# Engineering a nanobody interface with RemB

The target is the extracellular matrix regulator RemB from Alicyclobacillus.

Target sequence: MFIHIGGDTMVALDDIIGIFPIRVQQEPAVQKLLERLEREERTQTVDVGEVKSMVLTDRTAYFSPISSATLKRRASILETSERIEFR

Starting nanobody, numbered sequentially along the chain: QVQLVESGGGSVQAGGSLRLSCAASGQTSNLFIMGWFRQAPGKEREGVAALRVSDSETYYADSVKGRFTVSLDNAKNTVYLQMNSLKPEDTALYYCAAIQVLTIRPLKPEAYRYWGQGTQVTVSA

Co-folded model of the target and the binder:
Amino acid sequence: MFIHIGGDTMVALDDIIGIFPIRVQQEPAVQKLLERLEREERTQTVDVGEVKSMVLTDRTAYFSPISSATLKRRASILETSERIEFR
Amino acid sequence: QVQLVESGGGSVQAGGSLRLSCAASGQTSNLFIMGWFRQAPGKEREGVAALRVSDSETYYADSVKGRFTVSLDNAKNTVYLQMNSLKPEDTALYYCAAIQVLTIRPLKPEAYRYWGQGTQVTVSA
């Protein structure tokens, strides 16, 4: 199952470590992580507009214009649909 | 959307001072870094100074250290650039810029998403 996070970017639900509001970058531990990821070229802004969320995966931190609340709701709907399909 | 409006540009003799202001409006709550850039005729846009909004950590180009000071008034969503001991080489169009995400390159124009229209600074000998 894949979730659209803005622009042309689709992310597999299984790869997602967390979906966070963009204000989490205020945390020192998050800043350290993002500095390392940026140096390794593992950050990506996925669309134009105001950045509202960060989607952290095993490979890449994505900055998305879609709110974390909206992305979490989309992920919950997809998990429910996947469970129904496997019945 | 974020709108940035610069003011305070003008003409001054070498050795003089100017203070630039940049008022941010719109969806400003997520701004992470605000910066000042400049572009002289025939040259590429270059970073001058930047400030991290959360804790006022500052960054300066070597060419302006000790002469320029960037500061923030959070209540007014306004960043300032105090320019002292101005030189003819400081003549340029000065831009305010802002981003909502962390960068290790706060003086690189490529990191910034929002830009003002610029204010002219002219320093005569």

All structures and binding effects here are computed, and would need experiments to confirm them.

## CDR1 and CDR2 beside target Q31

The first variant combines F32→W in the binder's CDR1 with S54→F in CDR2, and is predicted to be advantageous. W32 keeps the old phenylalanine's packing against target Q25 and Q31 and also reaches Q26. Where S54 only grazes target Q26, F54 rests against Q31. Larger aromatic faces plausibly cover more of these glutamines, although the pair does not reveal each one's share. Both replacements enter the template, the best design so far, on which each new variant is built.

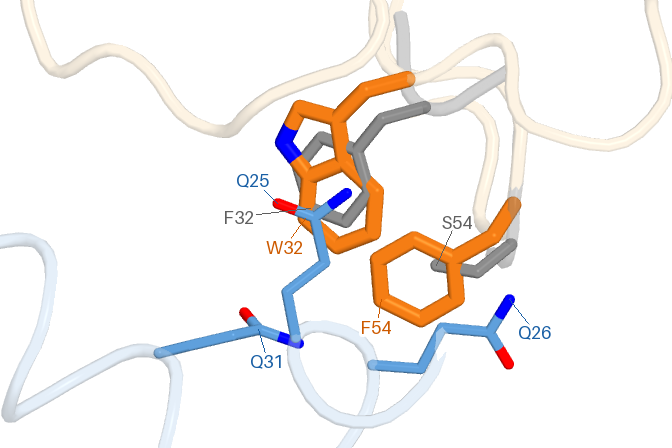
Binder F32→W and S54→F, with old side chains in gray, new ones in orange, and target Q25, Q26 and Q31 in blue. Here and below, any dashes link polar atoms that lie close in one sampled model; a bond that most other predictions lack is treated as absent in the text.

## CDR3 along the target helix

I104→F, in CDR3, is computed to be strongly unfavorable. The isoleucine lies against target E35, E38 and R39, and its backbone hydrogen-bonds to E38. With phenylalanine, no reliable binding arrangement emerges, perhaps because a six-membered ring fits poorly here. I104 stays.

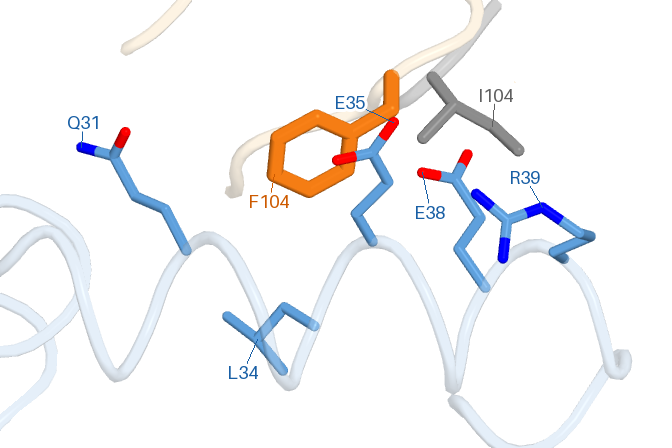
Binder I104→F near target E35, E38 and R39.

Pairing R52→G in CDR2 with V101→I in CDR3 ranks far worse. In the template, R52 only brushes target Q31, while V101 nestles against target V51 and F63. The variant cannot be placed with confidence and is dropped. An extra carbon could crowd the hydrophobic patch, or glycine could loosen CDR2.

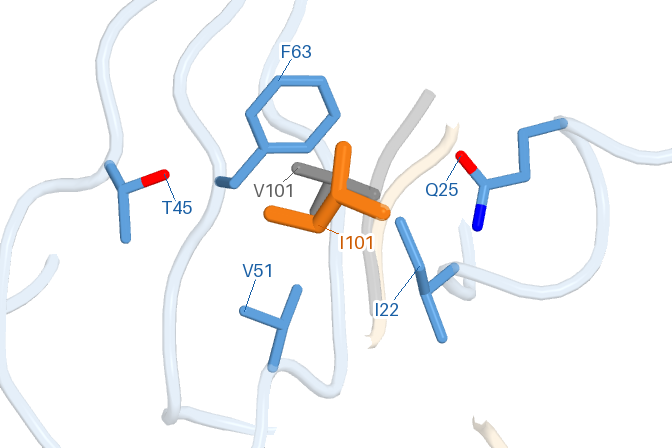
Binder V101→I, overlaid on the template's pose, near target I22, V51 and F63.

The conservative replacement I104→L is predicted to diminish binding and is not kept. Leucine retains both the packing against target E35, E38 and R39 and the backbone bond to E38, so the contacts do not explain the loss.

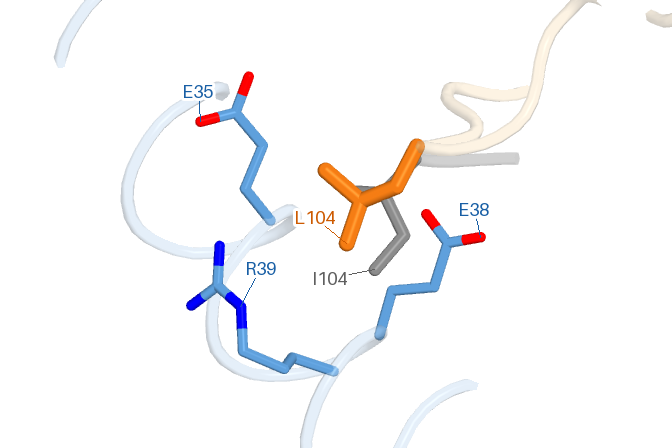
Binder I104→L beside target E35, E38 and R39.

L102→F, also in CDR3, is predicted to boost binding greatly. Both residues make a backbone hydrogen bond to target Q25 and lie against Q31, L34 and E35. The ring probably covers L34 and the nonpolar stems of its neighbors more fully. Binder R52 also gains a hydrogen bond to target Q31. F102 joins the template.

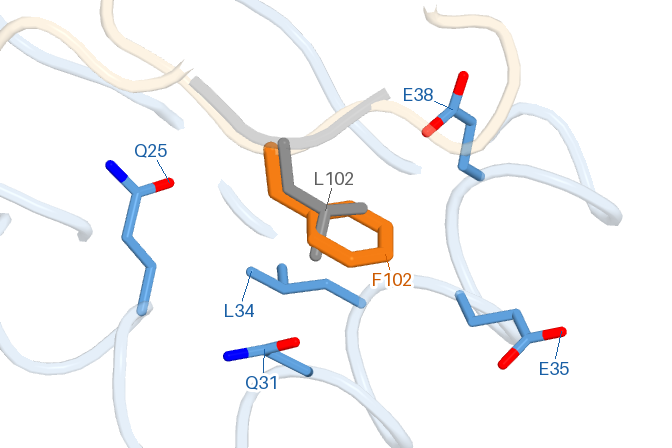
Binder L102→F among target Q25, Q31, L34 and E35.

Together, T103→Y and I104→L are predicted to be severely damaging. Threonine's hydrogen bond to target E38 gives way to a glancing tyrosine contact, and binder R52 loses its bond to target Q31. L104 preserves the isoleucine's contacts, but leucine alone ranks worse in the earlier template, so tyrosine cannot take all the blame. Neither is retained.

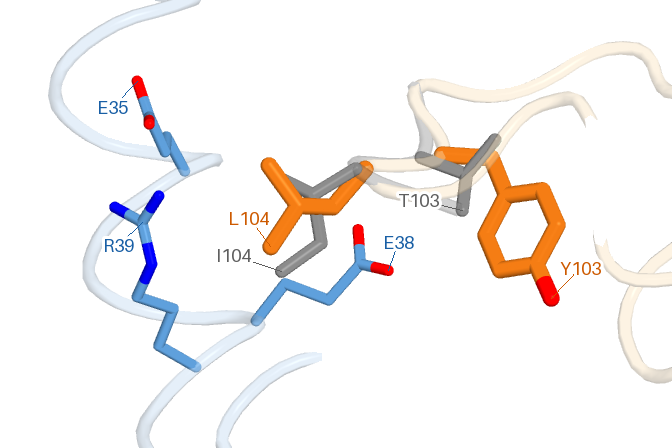
Binder T103→Y and I104→L beside target E35, E38 and R39.

The single replacement T103→S ranks far worse. Serine still has a hydroxyl, yet it scarcely meets target E38, and the hydrogen bond disappears. Threonine's branching methyl group may hold its hydroxyl toward the carboxylate. The template keeps T103.

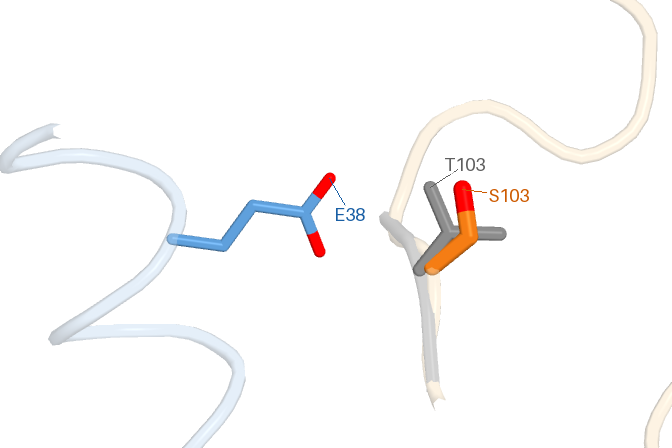
Binder T103→S beside target E38.

## The CDR2 and CDR3 flanks

A variant carrying I104→Y and R113→W, both in CDR3, is computed to be highly unfavorable. In the template, I104 sits on the target helix, and R113 hydrogen-bonds to the backbone of target G49 in a loop. With bulky aromatics at both sites, no dependable complex is predicted, and this pair alone cannot assign the cause. It is discarded.

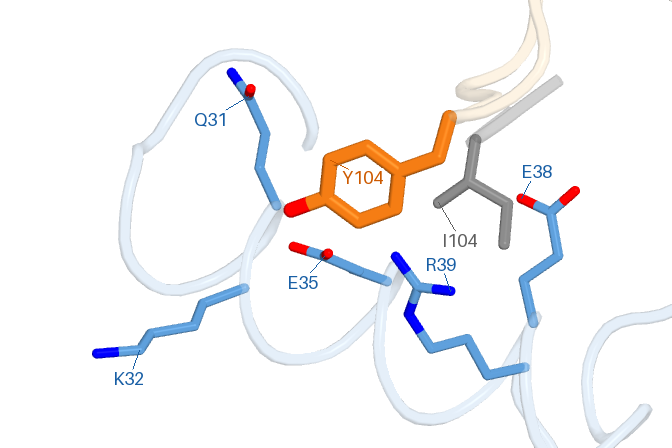
Binder I104→Y, overlaid on the template's pose, near target E35, E38 and R39.

F54→S, which restores the starting CDR2 residue, is predicted to be damaging. In the current template F54 leans on target Q26, whereas serine finds no lasting contact. The bond from binder R52 to target Q31 also goes. This isolates a contribution from F54, which stays.

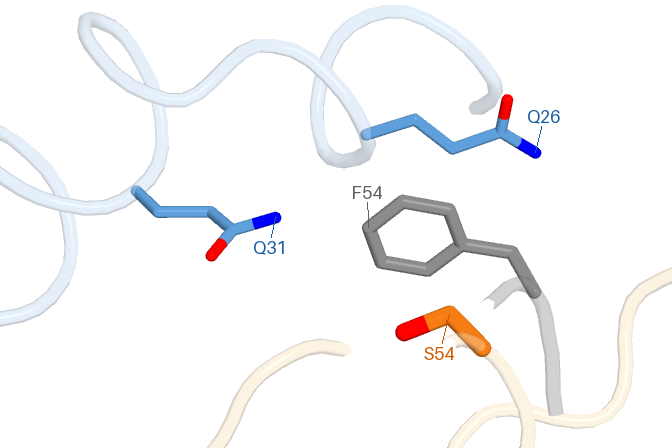
Binder F54→S near target Q26 and Q31.

F102→E is predicted to diminish binding sharply and is rejected. The ring that covers target Q31, L34 and E35 is gone, and the binder's placement becomes uncertain. A carboxylate would probably be costly to bury against L34 and would be repelled by E35.

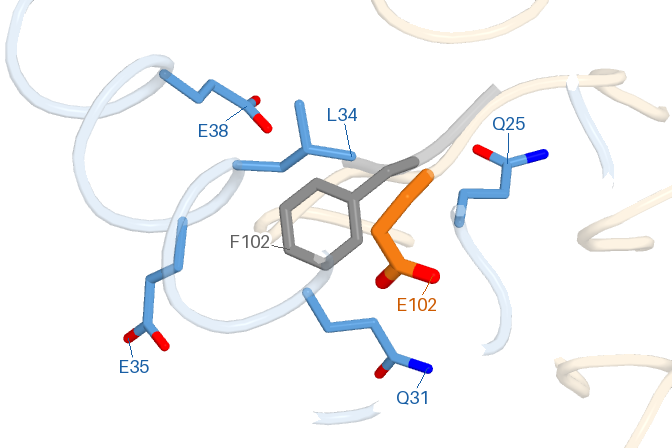
Binder F102→E, overlaid on the template's pose, near target Q31, L34 and E35.

I104→H is predicted to be tolerated, ranking about level with the template. Histidine keeps the isoleucine's packing and backbone bond and adds a hydrogen bond to target E38. Elsewhere, binder Q27 gains a bond to the backbone of target E50, while binder R105 loses its salt bridge to E38. These changes may offset one another, and the compact, polar ring may suit this charged surface better than phenylalanine does. With no clear gain, I104 remains.

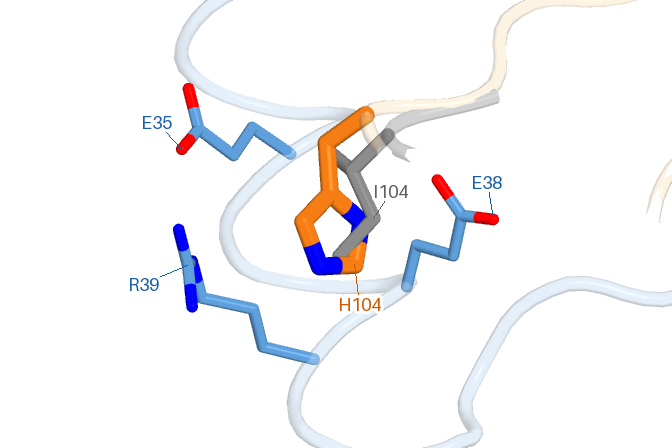
Binder I104→H beside target E35, E38 and R39.

At the next position, R105→N is computed to be roughly neutral. The salt bridge to target E38 dwindles to a marginal contact, suggesting that the charge pair adds little, as is common where water competes for both partners. The template is unchanged.

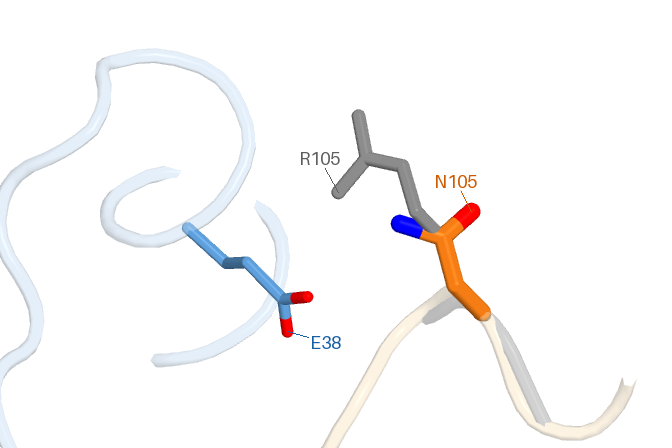
Binder R105→N beside target E38.

## The target's D47–V51 loop and glutamine patch

On its own, R113→W ranks far worse and is set aside. It removes the arginine that bonds to the backbone of target G49, and leaves no trustworthy pose. A rigid indole may be unable to mimic that long, flexible hydrogen-bond donor. Since this replacement suffices for a large loss, the effect of the earlier I104→Y is unresolved.

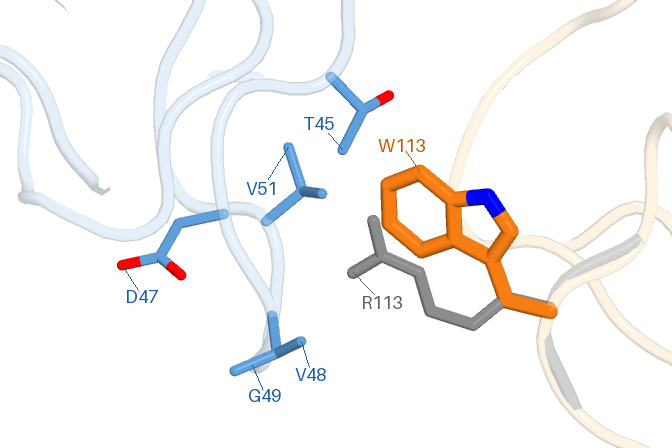
Binder R113→W, overlaid on the template's pose, near target D47, V48 and G49.

Combining R52→I with R113→K is predicted to be very damaging. The template's arginines bond to target Q31 and the G49 backbone, respectively, and without them the complex cannot be modelled confidently. Isoleucine's side chain cannot hydrogen-bond, while lysine keeps the charge but has less reach and fewer donors. Either could be responsible, and both arginines stay.

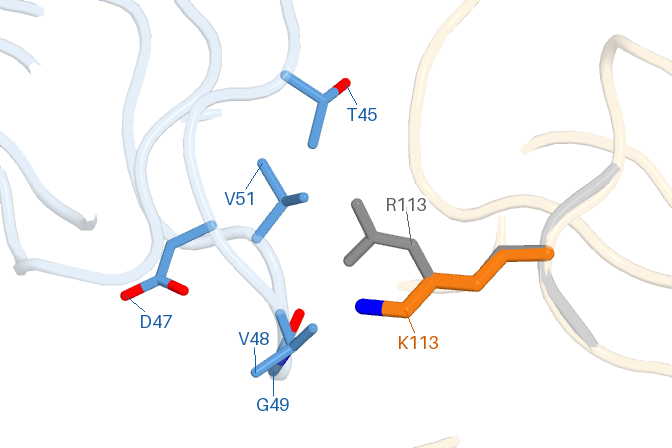
Binder R113→K, overlaid on the template's pose, near target D47, V48 and G49.

F54→N is computed to be unfavorable. Like serine, asparagine gives up the packing against target Q26 without a stable substitute, and binder R52 again loses its bond to target Q31. The phenylalanine, which is retained, may both cover the target and help position R52.

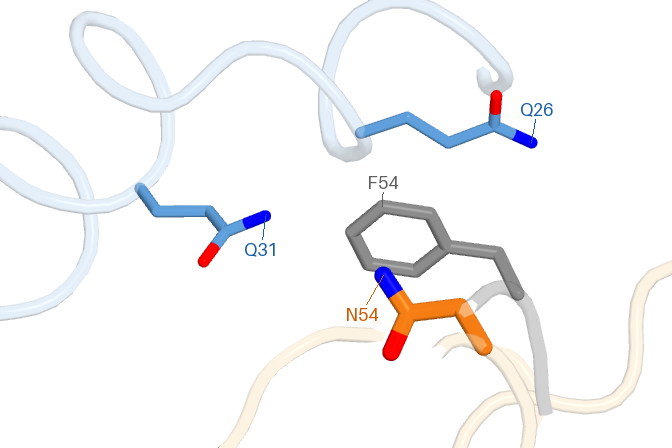
Binder F54→N near target Q26 and Q31.

F54→N together with Q100→S in CDR3 also ranks worse than the template. The same CDR2 contacts vanish. S100 keeps the backbone bond to target Q25 but lacks glutamine's packing against E50 and V51 and its bond to the V51 backbone. Binder N30 loses its own bond to that backbone too. Because F54→N is unfavorable alone, the cost of serine is unclear. Neither is adopted.

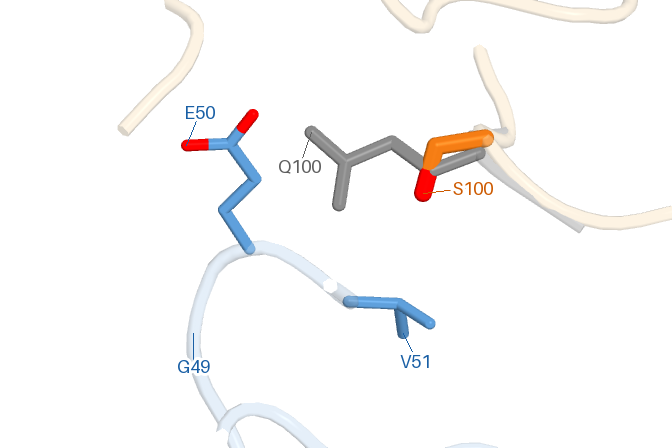
Binder Q100→S beside target G49, E50 and V51.

Q100→Y is predicted to boost binding. Tyrosine gives up the hydrogen bond to the target V51 backbone, but preserves the backbone bond to Q25 and extends the packing from E50 and V51 to G49. In CDR1, S29 and N30 gain backbone hydrogen bonds to target E50, and N30 packs against E50 in place of its former side-chain bond. Broader coverage of the loop and these adjustments seem to outweigh the lost bonds. Y100 enters the template.

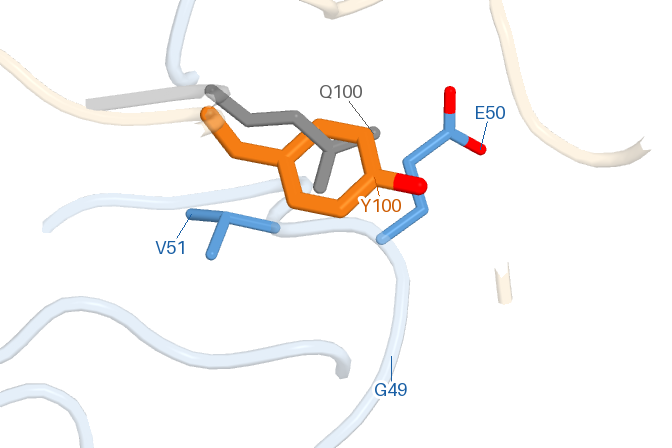
Binder Q100→Y beside target G49, E50 and V51.

## The whole interface

The best design carries F32→W, S54→F, Q100→Y and L102→F. It ranks far better than the starting nanobody, and its interface is predicted with confidence.

Final sequence: QVQLVESGGGSVQAGGSLRLSCAASGQTSNLWIMGWFRQAPGKEREGVAALRVFDSETYYADSVKGRFTVSLDNAKNTVYLQMNSLKPEDTALYYCAAIYVFTIRPLKPEAYRYWGQGTQVTVSA

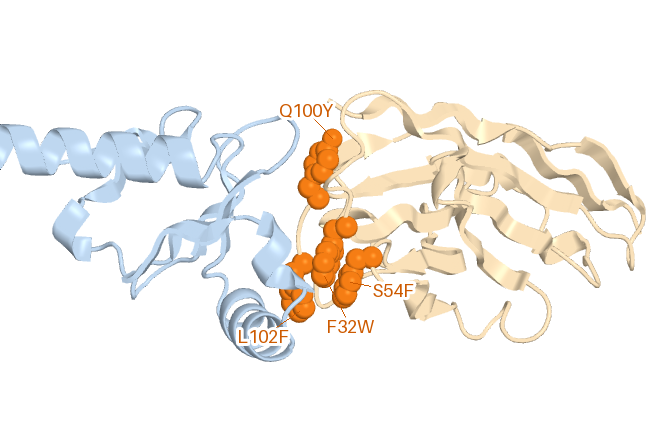
The final complex, with RemB in pale blue, the binder in pale orange, and side chains that differ from the start as orange spheres.

The predictions favor aromatic side chains at particular binder positions: F102 against target Q31, L34 and E35, Y100 across target G49 to V51, and F54 on target Q26. W32 covers the target's glutamines and V101 meets target V51 and F63, although neither position is tested alone.

Around target E38, they favor threonine at binder position 103 and isoleucine or histidine at 104, while the R105 salt bridge appears dispensable. They also support keeping R113, which in the final model bonds to the backbone of target D47 and rests on V48, and, less certainly, R52 beside target Q31.

They argue against a negative charge at binder position 102, small polar residues at 54, serine at 103, leucine or phenylalanine at 104, and tryptophan at 113. Added bulk is expected to help only at certain sites, and even a conservative replacement can carry a large predicted cost.